The target was small ribosomal subunit protein eS1 from a Candidatus Diapherotrites archaeon.

Target sequence: MQMIDEPTNAKESKKEAAPRTRKRKGVDKWKTKKWFTILAPATFNNAIIAHTPGEEAEGLMGRTVHVSARDLTGNIKKNQLMLAFKVNNVQGLNAYTRFDSVEVQPSALRRLVRRRSTKVESVDDVMCKDGVRARVKSVALSANKISRPQQAAVRRILHAEAAEVAAGNDFESLLNHCATGEPIAKAIDKARKIAPMKRVDVLKVTRLSAV

Starting binder sequence: SYELLFSYLKELPELEDEEELEEWLEENGFSEEQRRVLRRYYRNYLRTGFFNVSFRKFERVFRRQ

This is the structural model for those sequences.
Amino acid sequence: MQMIDEPTNAKESKKEAAPRTRKRKGVDKWKTKKWFTILAPATFNNAIIAHTPGEEAEGLMGRTVHVSARDLTGNIKKNQLMLAFKVNNVQGLNAYTRFDSVEVQPSALRRLVRRRSTKVESVDDVMCKDGVRARVKSVALSANKISRPQQAAVRRILHAEAAEVAAGNDFESLLNHCATGEPIAKAIDKARKIAPMKRVDVLKVTRLSAV
Amino acid sequence: SYELLFSYLKELPELEDEEELEEWLEENGFSEEQRRVLRRYYRNYLRTGFFNVSFRKFERVFRRQ
């Protein structure tokens, strides 16, 4: 069955004929590219979080992959939280990452704006126990409008809690607490002594240090 | 399966634009829910360079095809 002229094996059939040596758009590019697997850190059991085609491992270094906390851990209570993992080591076709940041999804942030309530935000540059500098953004959303003195008191509580939590944790531990629990639980309790609160939470934690 | 997902992901970077994507989706006969998932992979890849994997969503939509 050779076929002579039968191009039933299109890819192989006219293997080197002049008109057929012209590469098809896109196909030859991917025949020689490697496919890299991007893995979450060991604290997430090195779960696969992404794939990407590429020619060289160095193009992956420093890049960031975003994954929903729910998708990675199965915890449905964290479905609004996005985790970011930065590639810091590539071995063969596997790219390993470090936990780089957490952030509440933008759509969830838009729903925090409420008529008849007050939003109090705090942005804090803090130093974690392991020497990593971080920026913590947190919010308190009151049930009703609150006075400026009440807002100031709540903001001081948020500032103080951000510093305390950072001082007690390495950076990765801080991010893990955000991903799995309530890292500013004391601020929740203290803010409620000032006024009724609908939500007191960390919105974003990012690394400011290069390492 | 994971191999099935990967076989689809390998074809997406070869598509030049959204028009080719829609032709590819039509040629392969995907359901509307499957098309939405593949469009999301394609658009996310164009924006970020990554195919983010959600095994749970993929398995629900493409179950051992």
């Amino acid at each position: 069955m050779q076929m002579i002229d039968e191009p039933t094996n299109a890819k192989e059939s006219k293997k080197e004929a002049a008109p057929r040596t012209r590469k098809r758009k896109g196909v030859d590019k991917w025949k020689t590219k490697k496919w890299f697997t991007i893995l979450a850190p060991a604290t997430f059991n090195n779960a696969i979080i992404a794939h990407t085609p590429g020619e060289e491992a160095e193009g992956l270094m420093g890049r960031t992959v975003h994954v929903s906390a729910r998708d990675l851990t199965g915890n449905i209570k964290k479905n609004q939280l996005m985790l970011a993992f930065k590639v810091n080591n590539v071995q063969g076709l596997n790219a390993y990452t470090r936990f780089d940041s957490v952030e509440v999804q933008p759509s969830a942030l838009r729903r925090l704006v409420r008529r008849r309530s007050t939003k109090v935000e705090s942005v804090d540059d803090v130093m974690c126990k392991d020497g990593v500098r971080a920026r913590v953004k947190s919010v308190a959303l009151s049930a009703n409008k609150i006075s400026r003195p009440q807002q100031a008191a709540v903001r001081r509580i948020l500032h103080a809690e951000a510093a305390e939590v950072a001082a007690g944790n390495d950076f990765e531990s801080l991010l893990n607490h955000c991903a799995t629990g309530e890292p500013i639980a004391k601020a929740i309790d203290k803010a409620r002594k000032i006024a009724p609160m609908k939500r007191v939470d960390v919105l974003k934690v990012t690394r400011l240090s290069a390492v | 399966s994971y191999e099935l997902l990967f076989s689809y992901l390998k074809e997406l970077p070869e598509l030049e634009d959204e028009e080719e994507l829609e032709e590819w989706l039509e040629e392969n006969g995907f359901s509307e829910e499957q098309r939405r998932v593949l469009r999301r992979y394609y658009r996310n890849y164009l924006r970020t360079g990554f195919f983010n994997v959600s095994f749970r969503k993929f398995e629900r939509v493409f179950r051992r095809q």

Nothing here was measured in a lab: every structure and every outcome was a computed prediction.

## Mutant 1: positions 14 and 51

We began with E to L at position 14 and F to N at position 51, and there was reason to expect much weaker binding than with the starting design. The binder's E14, in helix 1, had rested against the target's G26, V27 and W30. Its loop residue F51 had touched the target's W35 and paired backbones with H51. The mutant could not be placed reliably. Losing an aromatic partner for tryptophan was a plausible cause, though either mutation could have contributed.

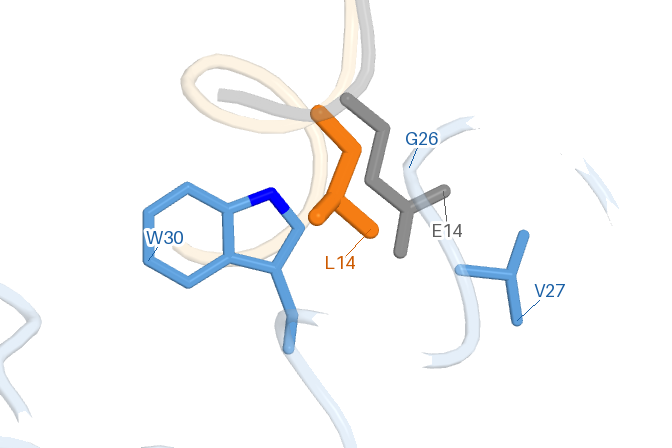
E to L at position 14, overlaid on the earlier pose near G26, V27 and W30, with the old side chain gray, the new one orange and the target's residues blue. Dashes in these pictures mark polar contacts in a single prediction; only those that persist from model to model count as bonds in the text.

## Mutant 2: positions 45 and 51

With Y to V at position 45 and F to R at position 51, the binder was predicted to fall far short of the starting design. Its Y45, in helix 3, had leaned on the target's P53, so two aromatic contacts were changed at once. Again no trustworthy pose emerged. Valine may have been too short, and charged arginine a poor substitute for a nonpolar ring.

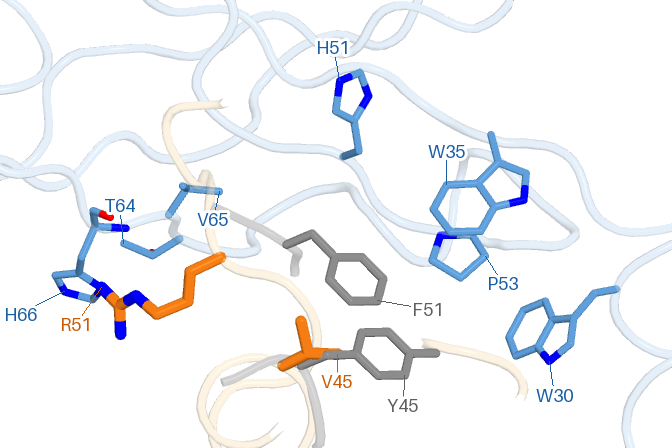
F to R at position 51 and Y to V at position 45, overlaid on the earlier pose near the target's W35, H51 and P53.

## Mutant 3: positions 13 and 52

Next came P to F at position 13 and N to Y at position 52, and the predicted hold was looser than the starting design's. In helix 1, the binder's F13 kept proline's contact with the target's W30, but lost W35 and a backbone hydrogen bond to W30. In the loop, Y52 preserved the hydrogen bond to the target's H66 backbone and added contact with A50 and V65.

The binder shifted, gaining backbone hydrogen bonds, but its K10, E14 and Y45 parted from the target's W35, W30 and P53, respectively. Those losses apparently outweighed the gains.

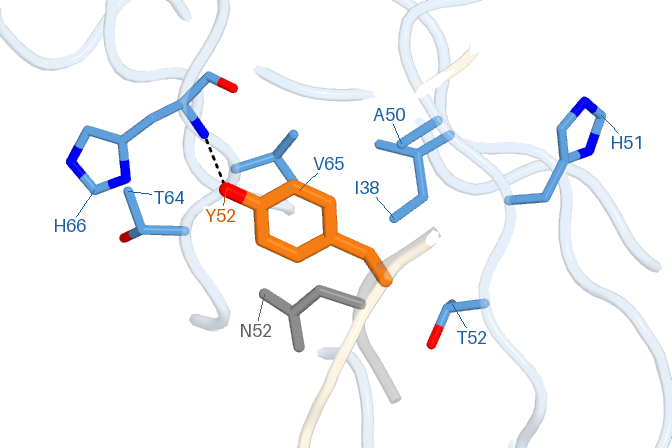
N to Y at position 52 near the target's A50, V65 and H66, with the old binder overlaid on the new pose.

## Mutant 4: positions 2, 10 and 45

With Y to V at position 2, K to I at position 10 and Y to A at position 45, predicted binding was greatly reduced. The binder's Y2, in helix 1, had touched and hydrogen-bonded to the target's H51, while K10 had lain against W35 and Y45 against P53. No dependable pose remained to examine. All three replacements were shorter, suggesting that reach mattered.

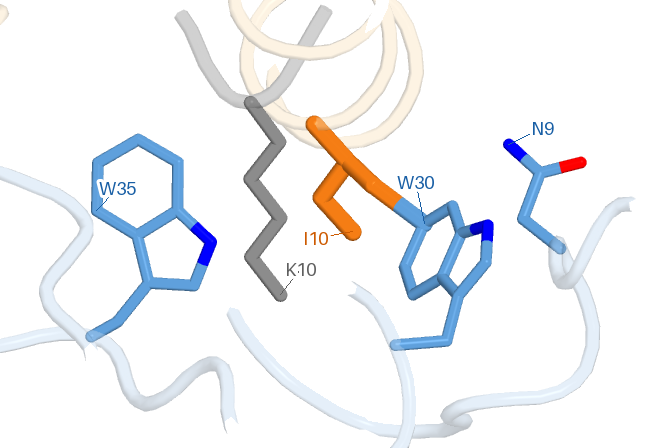
K to I at position 10, with the target's N9, W30 and W35.

## Mutant 5: positions 9 and 51

Here we had L to A at position 9 and F to R at position 51, and modelled binding worsened sharply. The binder's L9, in helix 1, had only grazed the target's W35 and H51. As in the other mutant carrying R51, the placement was uncertain. That repetition cast suspicion on replacing F51, although it was never changed alone.

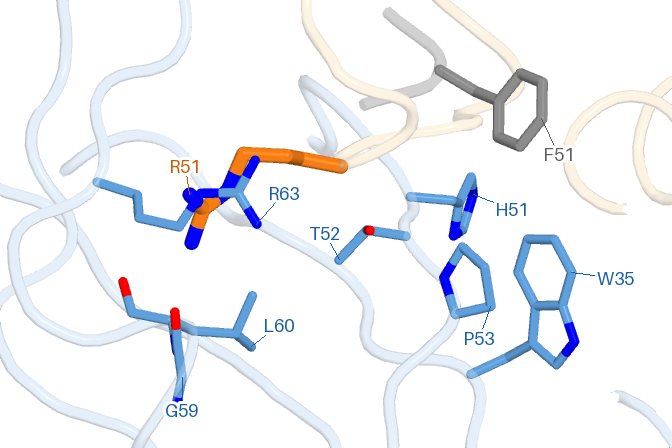
F to R at position 51, overlaid on the earlier pose near the target's W35, H51 and P53.

## Mutant 6: positions 16 and 54

For E to D at position 16 and S to A at position 54, both in loops, there was reason to expect stronger binding. The binder's E16 had formed a salt bridge with the target's K25, which the shorter aspartate hardly reached, and E14 lost contact with the target's W30. Position 54 went from brushing the target's D71 to nestling against I49.

That nonpolar contact suited alanine and may have paid for the losses. Both mutations were carried forward, making this the best design so far.

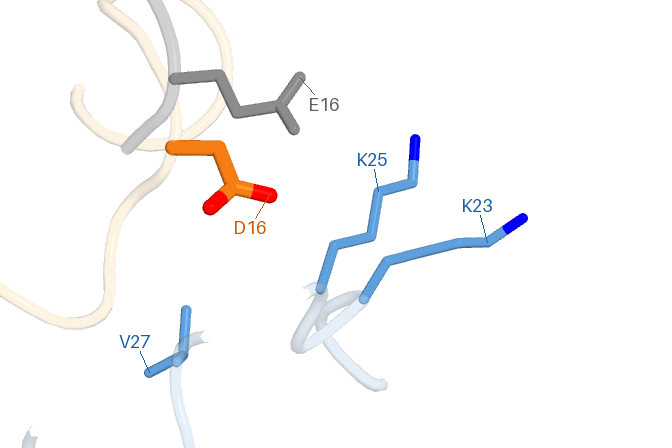
E to D at position 16, with the target's K23, K25 and V27.

## Mutant 7: positions 26, 27 and 50

With E to L at position 26, E to F at position 27 and F to V at position 50, the binder was predicted to trail the best design so far by a wide margin. The first two, in helix 2, had no lasting target contact before or after. The binder's loop residue F50, however, had spanned the target's I38, A50, T52, R63 and V65.

Valine reached only A50 and T52, and the binder's T48 lost its backbone hydrogen bond to the target's R63. An underfilled site was the likeliest explanation, though the helix mutations could have acted indirectly.

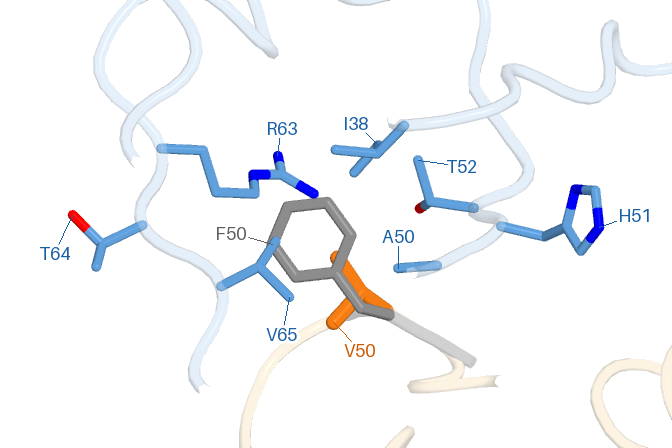
F to V at position 50, with the target's I38, A50, T52, R63 and V65.

## Mutant 8: positions 53 and 57

Judged against the best design so far, V to P at position 53 with K to R at position 57 gave a looser predicted hold. The binder's loop residue V53 had lain along the target's I48 to H51, pairing backbones with I49. Proline, which has no amide hydrogen to donate, lost that bond and touched only I49. In helix 4, neither lysine nor arginine found a steady partner.

The pose shifted. The binder's E14 gained a salt bridge with the target's K33, but A54 left I49, and R56 approached the target's R70, a probably unfavorable meeting of positive charges.

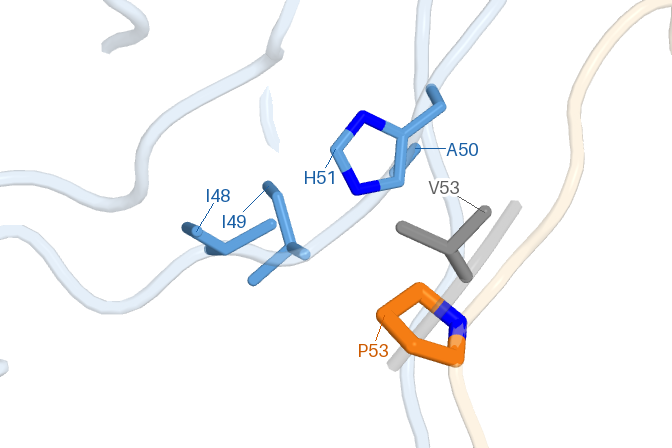
V to P at position 53, with the target's I48, I49, A50 and H51.

## Mutant 9: positions 15 and 51

With L to A at position 15 and F to Y at position 51, binding was presumably reduced. The binder's loop residue L15 had touched the target's R22, and alanine lost that contact. Y51 retained W35 and the backbone pairing with the target's H51, adding contact with H51 and P53.

As the binder shifted, its L9 gained the target's W35 and E14 bridged to K33, but P13 lost W35 and A54 lost I49. The cost may have come from this rearrangement or from the missing leucine.

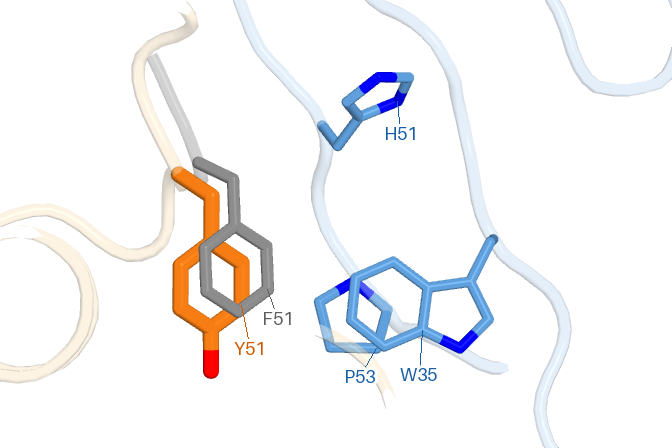
F to Y at position 51, with the target's W35, H51 and P53.

## Mutant 10: positions 2 and 52

We then saw Y to K at position 2 and N to L at position 52, and computed binding worsened. The binder's K2 lost tyrosine's hydrogen bond to the target's H51 and found nothing else. L52, lacking a polar group, traded the bond to the target's H66 backbone for glancing contacts.

The binder's V53 and A54 also lost contact with the target's H51 and I49, respectively, and R56 again neared the target's R70. Little seemed to compensate for the missing bonds.

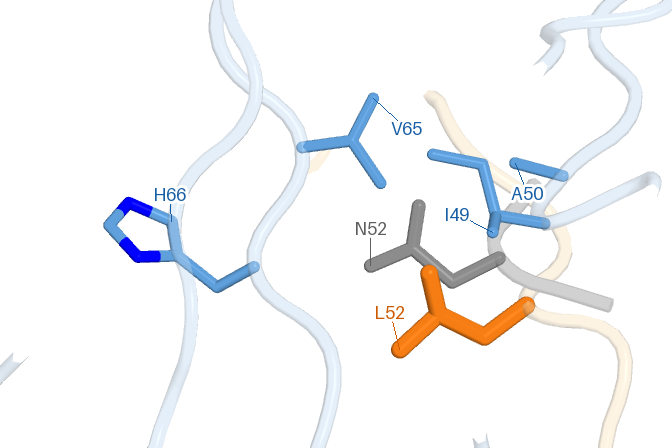
N to L at position 52, with the target's I49, A50, V65 and H66.

## Mutant 11: positions 2 and 6

There was reason to expect that Y to I at position 2 with F to Q at position 6 weakened binding. The binder's I2 could not make the hydrogen bond to the target's H51, and Q6 only skimmed W35 and H51, where phenylalanine had sat snugly. The binder's L9 gained W35, but P13 lost it and A54 lost I49. This aromatic patch of the target appeared to prefer rings on helix 1.

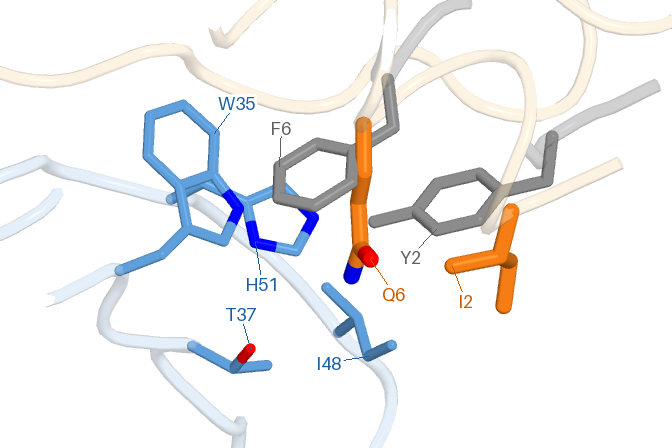
F to Q at position 6 and Y to I at position 2, with the target's W35, I48 and H51.

## Mutant 12: positions 13, 25 and 52

With P to Y at position 13, L to M at position 25 and N to V at position 52, the binder was predicted to outperform the best design so far. Its Y13 kept proline's contact with the target's W35 and extended to P53. Position 25, in helix 2, stayed clear of the target. V52 gave up the hydrogen bond to the target's H66, so that bond looked dispensable.

The binder's V53 and A54 lost H51 and I49, but Y2 gained the target's I48 and L9 settled against W35 and H51. A better seated helix 1 could explain the gain, though no mutation was isolated. All three were carried forward.

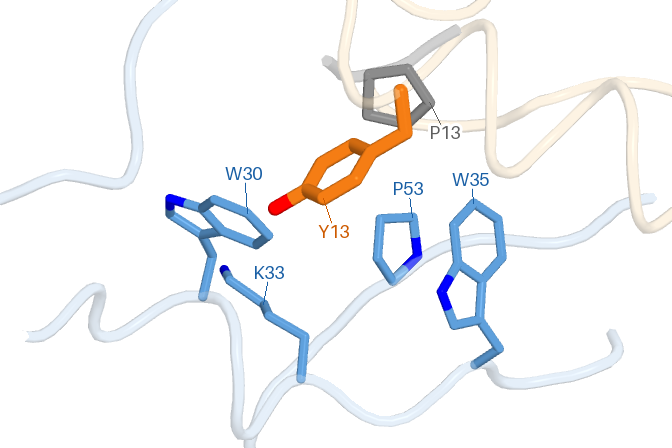
P to Y at position 13 near the target's W35 and P53, with the old binder overlaid on the new pose.

## Mutant 13: positions 53 and 57

V to P at position 53 and K to R at position 57 returned, and against the updated design the predicted hold was firmer. The binder's P53 again lost the backbone bond to the target's I49, keeping only light contacts. This time, however, R57 formed a salt bridge with the target's D71, where lysine had been idle.

The same pair thus had opposite outcomes in two backgrounds, perhaps because only here did arginine reach a partner. Both mutations were kept.

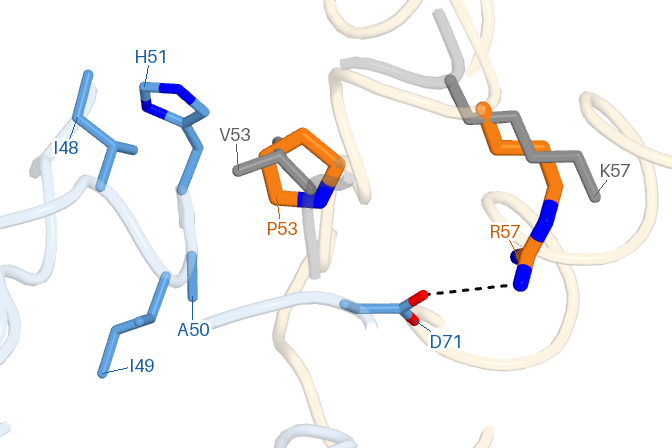
V to P at position 53 and K to R at position 57, with the target's I49, H51 and D71.

## Mutant 14: positions 9, 16 and 54

With L to T at position 9, D to T at position 16 and A to Q at position 54, binding was expected to decline. The binder's smaller T9 kept the target's W35 but lost H51, and T16 lost aspartate's faint contact with R22. Q54 touched the target's D71, as alanine now did, yet the binder's R57 no longer bridged to it. Thinner packing and the lost charge pair were both plausible causes.

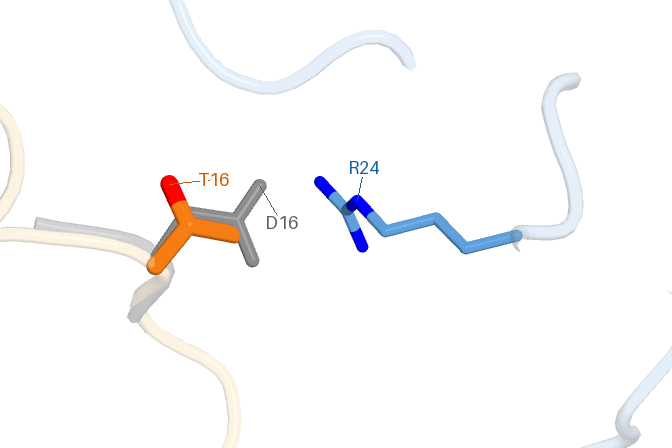
D to T at position 16 near the target's R24, with the old binder overlaid on the new pose.

## Mutant 15: positions 2, 49 and 50

Next were Y to V at position 2, G to L at position 49 and F to L at position 50, and predicted binding worsened greatly. The binder's Y2 had engaged the target's I48 and H51, and the backbone of loop residue G49 had hydrogen-bonded to T52. No credible pose was found. Besides the loss of two rings, leucine may have disturbed a loop shape that glycine allowed.

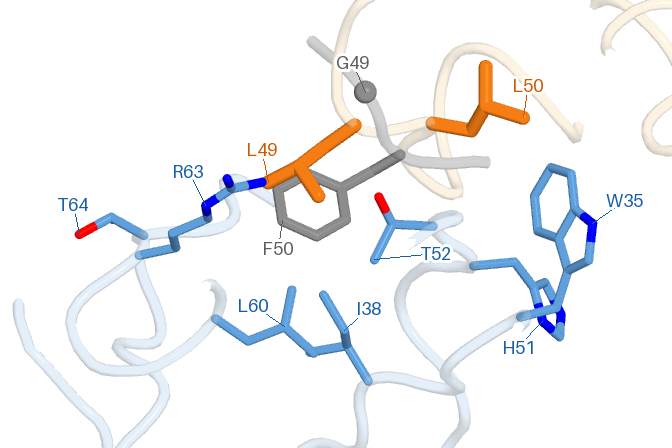
F to L at position 50 and G to L at position 49, with the target's I38, T52 and R63.

## Mutant 16: positions 9 and 50

For L to D at position 9 and F to Q at position 50, there was reason to expect far weaker binding, and the complex could not be modelled with confidence. The binder's L9 had covered the target's W35 and H51, and F50 had filled the site around I38 and V65. Burying charged or polar groups there would probably have cost favorable interactions with water.

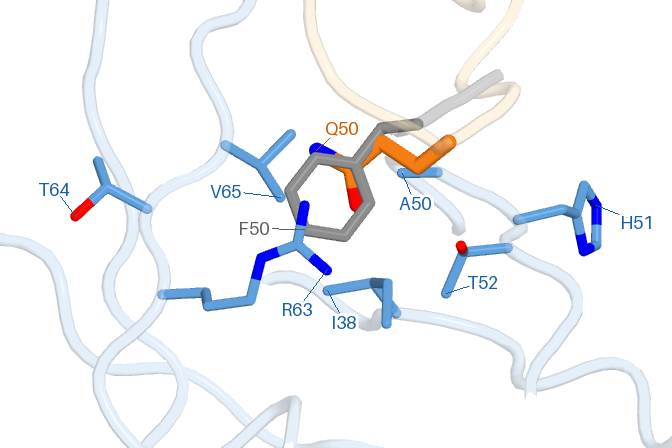
F to Q at position 50, overlaid on the earlier pose near the target's I38, R63 and V65.

## Mutant 17: positions 50, 54 and 57

With F to L at position 50, A to D at position 54 and R to E at position 57, the binder was predicted to underperform the best design so far badly. Its L50 kept the target's T52 and R63 but missed I38, A50 and V65. D54 put a negative charge beside the target's D71, and E57 lost the salt bridge to it. Poor filling and mismatched charge probably compounded each other.

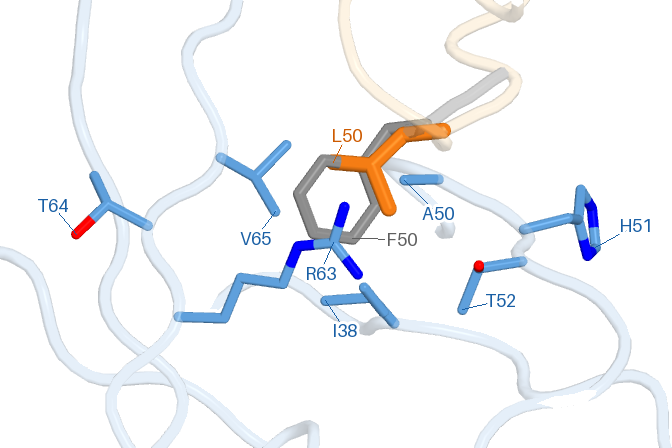
F to L at position 50, with the target's I38, A50, T52, R63 and V65.

## Mutant 18: positions 16 and 51

Judged against the best design so far, D to A at position 16 with F to M at position 51 gave a looser predicted hold. The binder's A16 lost a marginal contact with the target's R22. M51 kept W35 and the backbone pairing, but exchanged contact with the target's P53 for H51. Flexible methionine may have fitted less well than a flat ring, though these small differences did not settle the cause.

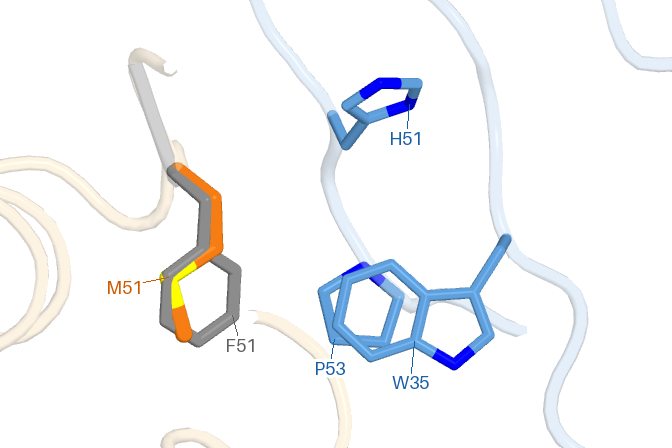
F to M at position 51, with the target's W35, H51 and P53.

## What the predictions favored

The best design overall was mutant 13: SYELLFSYLKELYELDDEEELEEWMEENGFSEEQRRVLRRYYRNYLRTGFFVPAFRRFERVFRRQ

It carried Y13, D16, M25, V52, P53, A54 and R57. Its modelled interface was confident, and its predicted binding far exceeded that of the start.

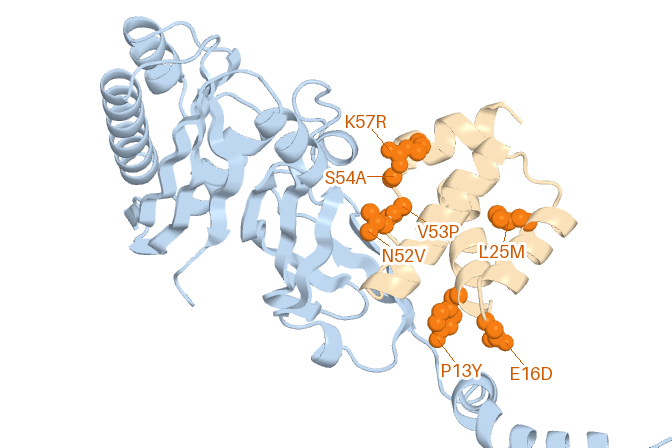
The final complex, with the target pale blue, the binder pale orange and side chains that differed from the start as orange spheres.

Mutations always came in groups, so preferences at single positions remained inferences. The predictions favored phenylalanine at binder position 50, filling the target's site of I38, A50, T52, R63 and V65, and at position 51, against W35 and P53. Backbone hydrogen bonds from the binder's T48, G49 and F51 secured that stretch.

On helix 1, they favored aromatic Y2, F6 and Y13, nonpolar L9 and the long chain of K10, together covering the target's W35 and H51. The binder's Y45 and Y13 met the target's P53. Near the target's D71, they favored a small residue at binder position 54 and arginine at 57.

They argued against smaller or polar replacements at binder positions 2, 6, 9, 50 and 51, negative charge near the target's D71, and poses bringing the binder's R56 close to the target's R70.